Designing a minibinder against a DUF3310 domain-containing protein

A tyrosine, its broad ring next to an arginine in the sequence, stands out in the binding site of the target, a DUF3310 domain-containing protein. The site is mostly helical and mixes small, aromatic, polar and positively charged side chains.

Target sequence, possibly one domain of the full protein: MYKYNEKELLKELEEYIDDTYEGHYSNSRYLGQHTQATESIMAAGHGEGFCIGNIVKYALRYGKKEGRNRKDLLKILHYGIMLVYNHDTWSEQNDED

Starting binder, 80 residues: SKKKEAIKKLIKQVQDVLDEAENGDKSEEFIEEYLEFLEDIAFAFGMEEVMEGAEKNKTIKTLIKALKEVIKRLKELLKN

Structure prediction before any mutation:
């Protein structure tokens, strides 16, 4: 059996991610621009460095900026998912170079 | 190539931010958000040093300078 509330945390992470995509469509200018730039960075083949850099950034920020900011932990998990996606699509990104 | 087209899109996206930064008075929140936006791009492309001046003195002028340098560096990637 799970020891760290993983099922509930995974559900919460999914809701957080849904809200992030909804914010992109709900007309937040900054979130929309950041989402578009993220897509371009990933398509440019720089997704590995981008995801790893953000994981490290939010891990180092936790407990300093805004204290123990729970949202920064959710950002780490989201970038972790994106990094797995980048790993799984590596050959397609570098195909026919 | 697909990667070069993505870099062209990113240049356009950063240029849109630069145009906005140069248009009217901007809040401290605008400056902080778009420094973070630009830092993400700089990290992804290994050009973190571009952010040095803006991190020392967070103003609209240093943000604009960093935006212009990032655009310049991204354009240099297209020449190779």
């Amino acid at each position: 059996m799970y020891k760290y509330n993983e099922k509930e945390l995974l559900k919460e992470l999914e809701e957080y991610i849904d809200d992030t995509y909804e914010g992109h469509y709900s007309n937040s200018r900054y979130l929309g621009q950041h989402t578009q730039a993220t897509e371009s960075i990933m398509a440019a083949g720089h997704g590995e460095g981008f995801c790893i850099g953000n994981i490290v950034k939010y891990a180092l920020r936790y407990g300093k900026k805004e204290g123990r900011n729970r949202k920064d932990l959710l950002k780490i998990l989201h970038y972790g998912i994106m990094l797995v996606y980048n790993h799984d699509t590596w050959s397609e990104q570098n195909d026919e170079d | 190539s697909k990667k070069k087209e993505a870099i062209k899109k990113l240049i356009k996206q950063v240029q849109d931010v630069l145009d906005e930064a140069e248009n009217g008075d901007k809040s401290e929140e605008f400056i902080e958000e778009y420094l973070e936006f630009l830092e993400d791009i700089a990290f992804a492309f290994g050009m973190e040093e571009v952010m040095e001046g803006a991190e020392k003195n967070k103003t609209i002028k240093t943000l604009i300078k960093a935006l212009k340098e990032v655009i310049k560096r991204l354009k240099e990637l297209l020449k190779n």

Every structure and binding outcome here comes from computational prediction, and none has been measured. Each variant adds one binder mutation to the best design so far, called the parent sequence, and is compared with it.

1. Is the L10E variant predicted to bind more strongly than the parent sequence? Result: No, much more weakly. L10, on the binder's first helix, rests against target A37 and S40, whereas the glutamate variant cannot be placed reliably on the target. Burying a charge against these small, uncharged residues is probably costly. L10 stays.

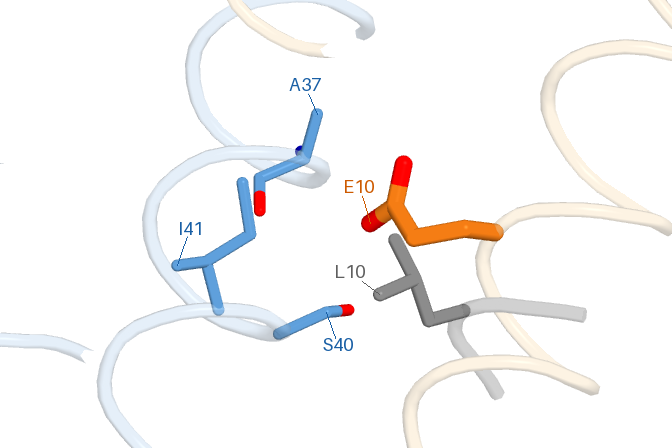
L10E beside target A37, S40 and I41, with the old side chain gray, the new one orange and target residues blue. Here and below, any dashes link polar atoms that lie close in one sampled model; the description keeps to bonds found in a majority of the models.

2. Does E32D at least match the parent sequence in predicted binding? Result: No, it falls short. Neither acid at this second-helix position keeps steady contact with the target, and binder E39 even gains a salt bridge to target K57. The contacts do not explain the decline, though aspartate's lower helix propensity may contribute. E32 is kept.

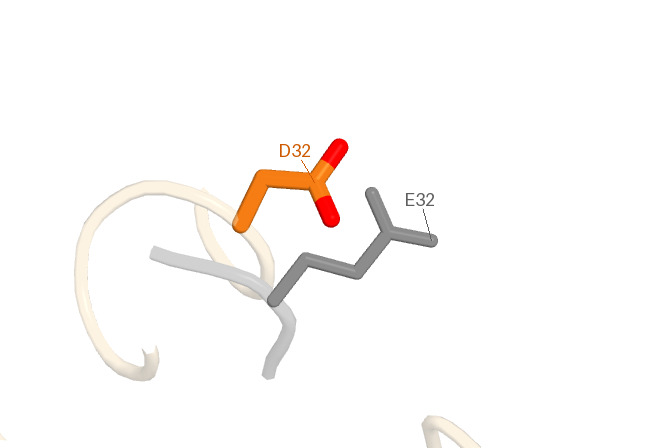
E32D, with no target residue near enough to be drawn.

3. Does F30M help, hurt or leave predicted binding unchanged? Result: It hurts badly. Binder F30, on the second helix, has no lasting target contact, yet methionine leaves the complex without a dependable arrangement. The ring may support the binder's own fold or position its neighbors. The mutation is dropped.

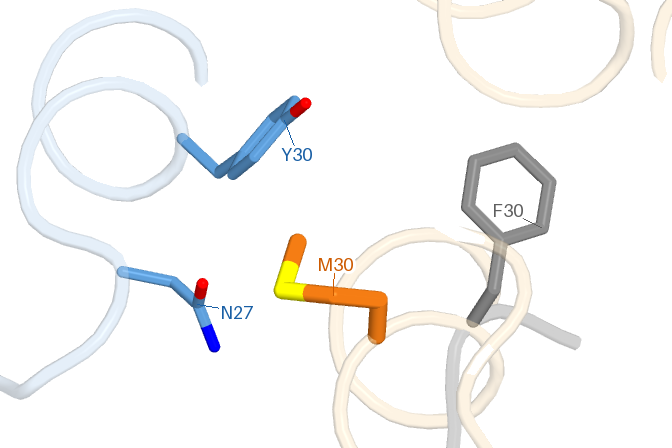
F30M near target N27 and Y30.

4. Does E20M improve predicted recognition of the target? Result: No, recognition is about the same. Binder E20, on the first helix, lies against target R29 and forms a salt bridge with it. Methionine keeps the packing without the charge, which suggests that the bridge adds little. The parent sequence retains E20.

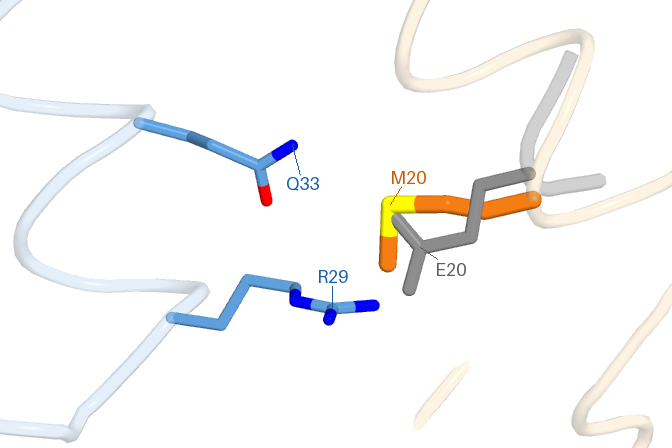
E20M near target R29 and Q33.

5. Is the E33Y variant expected to be a stronger binder than the parent sequence? Result: No, a far weaker one. Binder E33, on the second helix, meets target Y30 through packing and a backbone hydrogen bond. With tyrosine, no convincing binding mode emerges, perhaps because a rigid ring fits poorly here. The variant is set aside.

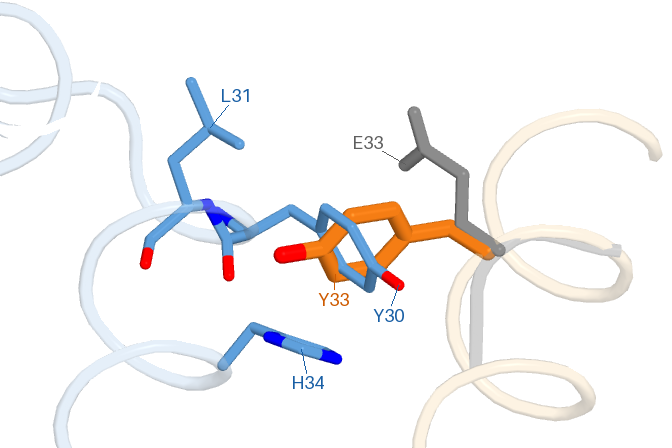
E33Y laid onto the earlier design's pose, with target Y30, L31 and H34.

6. Suppose predicted binding must be at least as good as that of the parent sequence. Does E33I clear that bar? Result: No, it falls far short. Glutamate sits against target Y30, but isoleucine leaves the binder's placement uncertain. A nonpolar side chain that branches near the backbone seems a poor substitute for a flexible, polar one. The mutation is not kept.

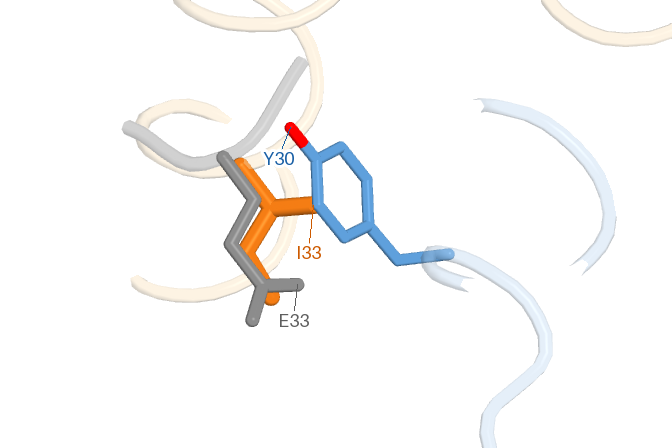
E33I beside target Y30.

7. How does E36D rate in the prediction: helpful, harmful or neutral? Result: Neutral. Binder E36, on the second helix, forms salt bridges with target K57 and R61 and a hydrogen bond with target Y58. The shorter aspartate keeps only the K57 bridge. Binder E39 and F43 also gain contacts with that lysine, which may offset the losses. E36 stays.

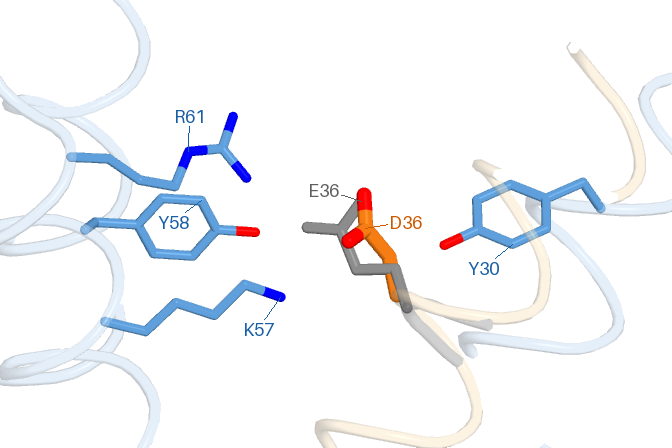
E36D among target Y30, K57, Y58 and R61.

8. Does D40G confer better modelled recognition of the target? Result: Yes, recognition improves. Binder D40, on the second helix, hydrogen-bonds to target H34, lies against target F50 and pairs with target K57. Glycine only grazes target F50 and N54. However, binder E39 now bridges to K57, and binder F43 settles against N54 and K57, although binder E33 loses its backbone hydrogen bond. Removing a charged group beside an aromatic ring may let the helix seat better. D40G joins the parent sequence.

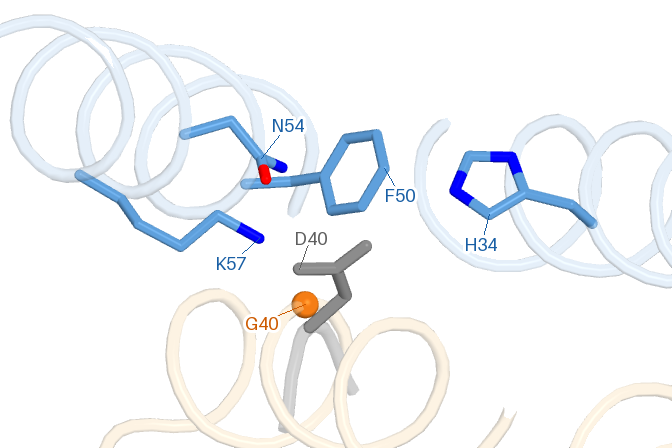
D40G among target H34, F50, N54 and K57.

9. With G40 in place, is the E36D variant a stronger predicted binder than the parent sequence? Result: No, it is roughly equivalent. Aspartate keeps the salt bridges to target K57 and R61 but loses the hydrogen bond to target Y58. Negative charge seems to matter more than reach at this basic patch. E36 is retained.

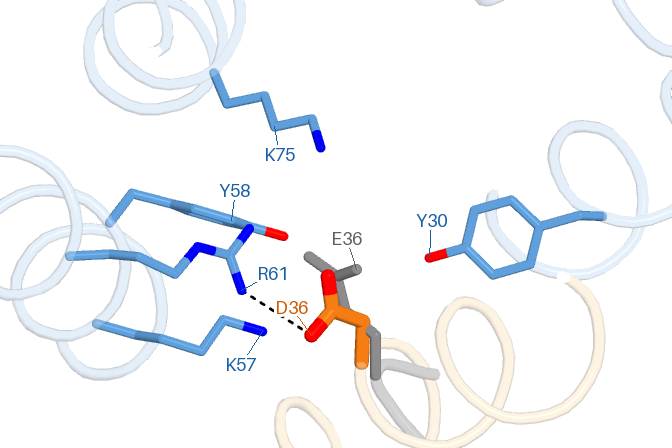
E36D among target Y30, K57, Y58, R61 and K75.

10. Does E33T hold predicted binding at or above the level of the parent sequence? Result: No, it falls far below. Threonine touches target Y30, as glutamate does. Binder Q13 gains hydrogen bonds to the backbone of target Q36 and A37, while binder F43 loses target N54. These shifts do not readily explain so large a drop, but threonine, like isoleucine, branches near the backbone and may fit this helix poorly. It is not carried forward.

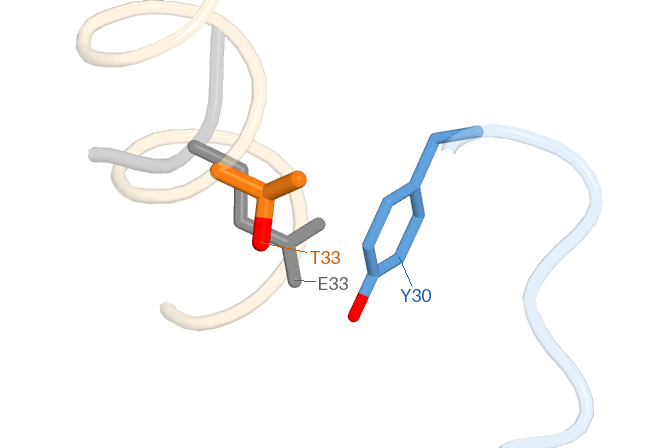
E33T beside target Y30.

11. Is L10F predicted to help, hurt or make no difference? Result: It hurts greatly. Phenylalanine touches the same target residues as leucine, now A37, S40 and I41. Some contacts appear elsewhere, but binder K3 and Y34 lose packing against target A44 and Q33, respectively, and binder E36 loses its salt bridge to target K57. The larger ring may wedge the helices out of position. L10 stays.

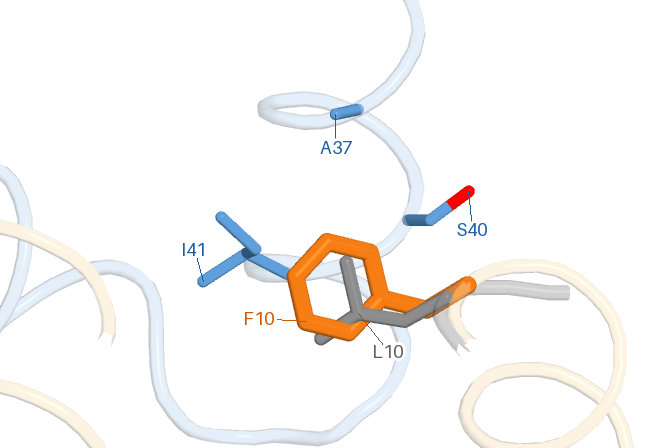
L10F beside target A37, S40 and I41.

12. Does E33K improve computed recognition of the target? Result: Yes, it does. Lysine preserves the packing against target Y30 and restores the backbone hydrogen bond to it. Because that bond uses the binder's main chain, the long, flexible side chain probably helps by allowing a better fit against the ring. No new salt bridge accounts for the gain. E33K joins D40G in the parent sequence.

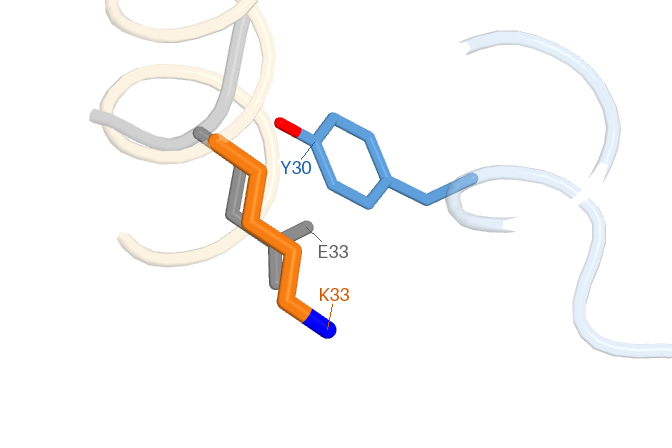
E33K beside target Y30.

13. Is the E20M variant predicted to bind more strongly than this updated parent sequence? Result: No, about equally. Methionine again lies against target R29 without the salt bridge. Binder K3, F37 and A44 gain packing against target W90, Y30 and I41, respectively, but the added contacts bring no net benefit. E20 remains.

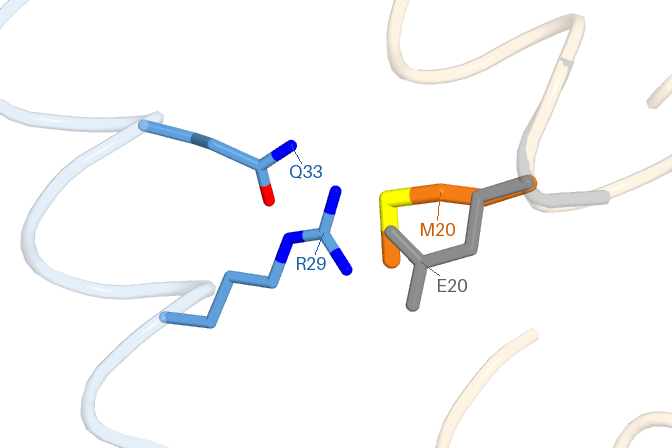
E20M near target R29 and Q33.

14. With K33 and G40 present, does F30M match or surpass the parent sequence in predicted binding? Result: No, it falls short. Unlike phenylalanine, methionine makes steady contact with target Y30, and binder Q13 and V17 gain contacts too. Binder Y34, however, loses both its hydrogen bond and its packing with target Q33. This fits the idea that F30 supports nearby interface residues, and it is kept.

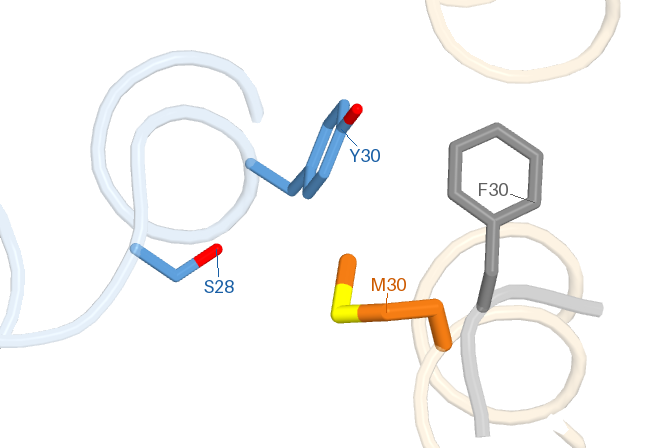
F30M near target S28 and Y30.

15. Is the modelled effect of L35I helpful, harmful or neutral? Result: Harmful. Neither side chain at this second-helix position touches the target consistently. Binder F37 gains contact with target Y30, but binder E39 and F43 lose packing against target K57, and F43 also leaves target N54. Moving the branch toward the backbone may disturb how the helix sits. L35 stays.

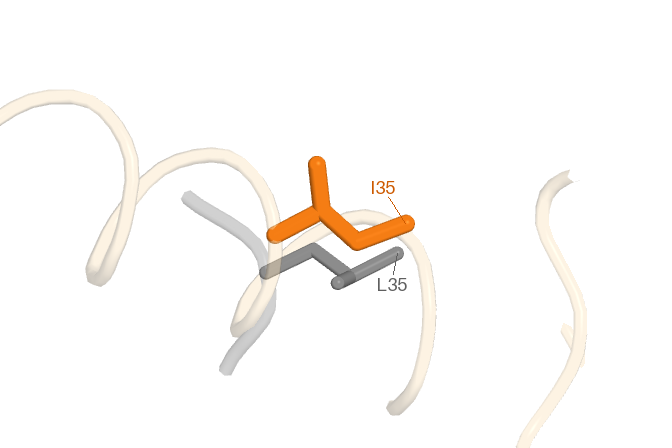
L35I, with no target residue near enough to be drawn.

16. Does K33W confer improved recognition in the prediction? Result: No, recognition worsens sharply. Tryptophan touches target Y30 and reaches target N27, but the backbone hydrogen bond to Y30 disappears, and binder F43 parts from target N54. As with tyrosine, a bulky ring seems to interfere with seating here. K33 is retained.

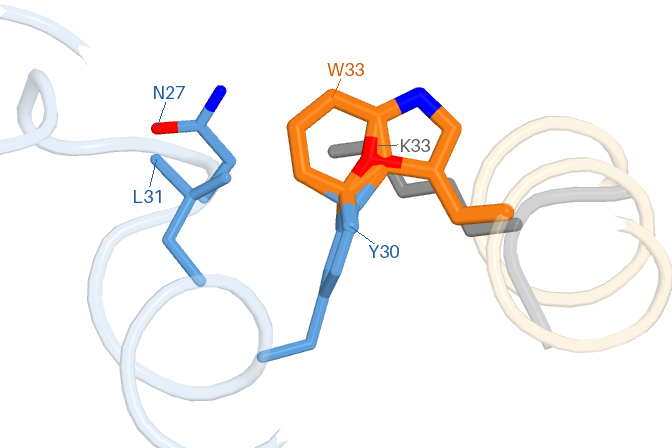
K33W near target N27, Y30 and L31.

17. Is the F37R variant a stronger predicted binder than the parent sequence? Result: No, a much weaker one. Binder F37, on the second helix, nestles against target H34 and A37. With arginine, the prediction settles on no trustworthy complex. Trading a hydrophobic ring for a charge within the interface probably spoils the packing. F37 stays.

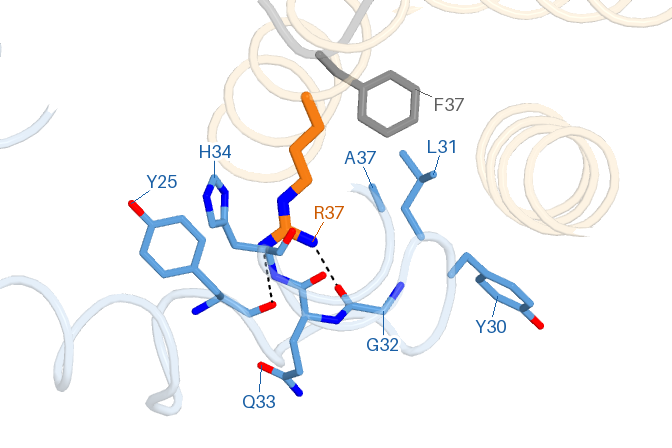
F37R among target residues including Y30, Q33, H34 and A37.

18. Now that K33 is present, is L10F expected to bind at least as well as the parent sequence? Result: No, it misses by a wide margin. Leucine fits against target A37, S40 and I41, whereas the phenylalanine variant has no well-defined position on the target. This patch again appears too tight for the ring. L10 is kept.

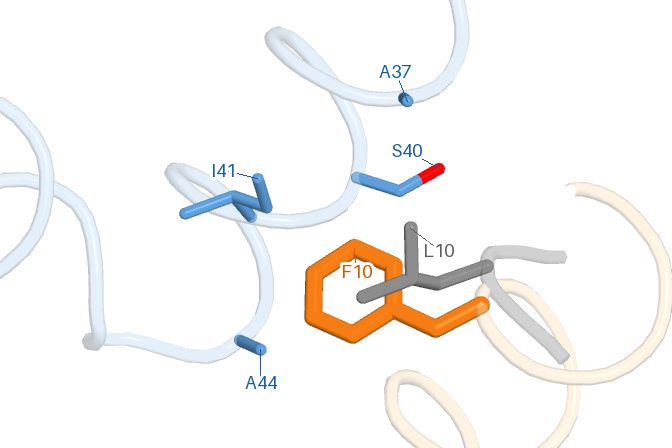
L10F beside target A37, S40, I41 and A44.

19. Does K3M help, hurt or leave computed binding unchanged? Result: It hurts severely. Binder K3, early in the first helix, rests on target A44 and hydrogen-bonds to the backbone of target Q93. Methionine keeps the packing but has no amino group to donate that bond, and binder K33 also loses its backbone bond to target Y30. The lysine may anchor this end of the helix, and it stays.

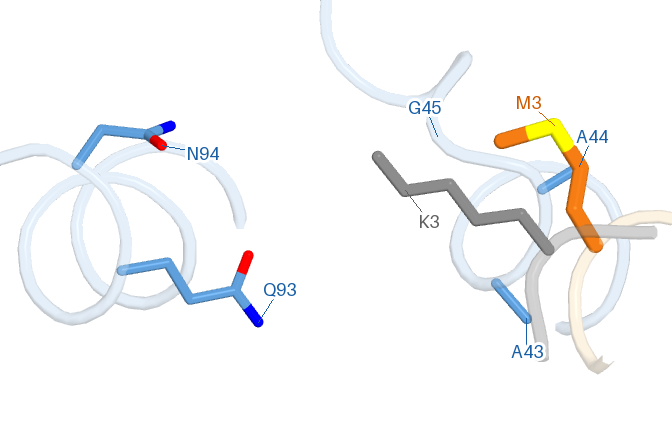
K3M near target A43, A44, G45, Q93 and N94.

The best design overall carries D40G and E33K. It is predicted to bind far better than the starting design, and its interface is modelled with confidence.

Final sequence: SKKKEAIKKLIKQVQDVLDEAENGDKSEEFIEKYLEFLEGIAFAFGMEEVMEGAEKNKTIKTLIKALKEVIKRLKELLKN

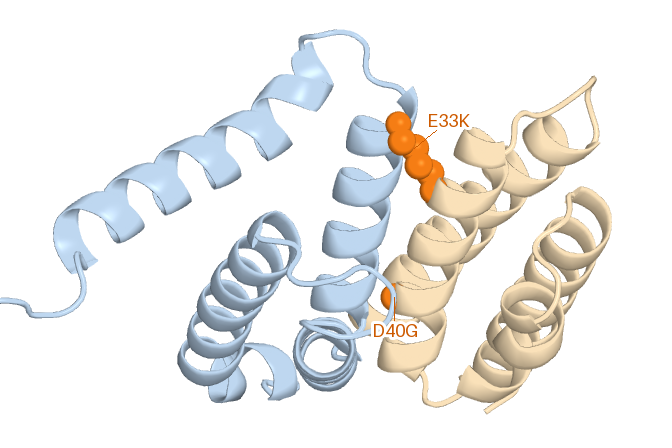
The final complex, with the target pale blue, the binder pale orange and the changes E33K and D40G as orange spheres.

What does this target want from a binder? On the first helix, the predictions favor lysine at position 3, donating a hydrogen bond to the backbone of target Q93, and leucine at position 10, fitting against target A37, S40 and I41. On the second helix, they favor a long, flexible lysine at position 33 beside target Y30, phenylalanine at position 37 against target H34 and A37, and glycine over aspartate at position 40, with binder E39 and F43 engaging target K57. Binder A6, Q13, Y34, A44 and F45 also line the interface, though their preferences are untested. Position 36 accepts either acid, and position 20 accepts glutamate or methionine.

The predictions disfavor glutamate or phenylalanine at binder position 10, rings or branching near the backbone at 33, arginine at 37 and methionine at 3. They also favor keeping binder F30, E32 and L35, where even conservative mutations weaken predicted binding although the original residues make no steady contact with the target.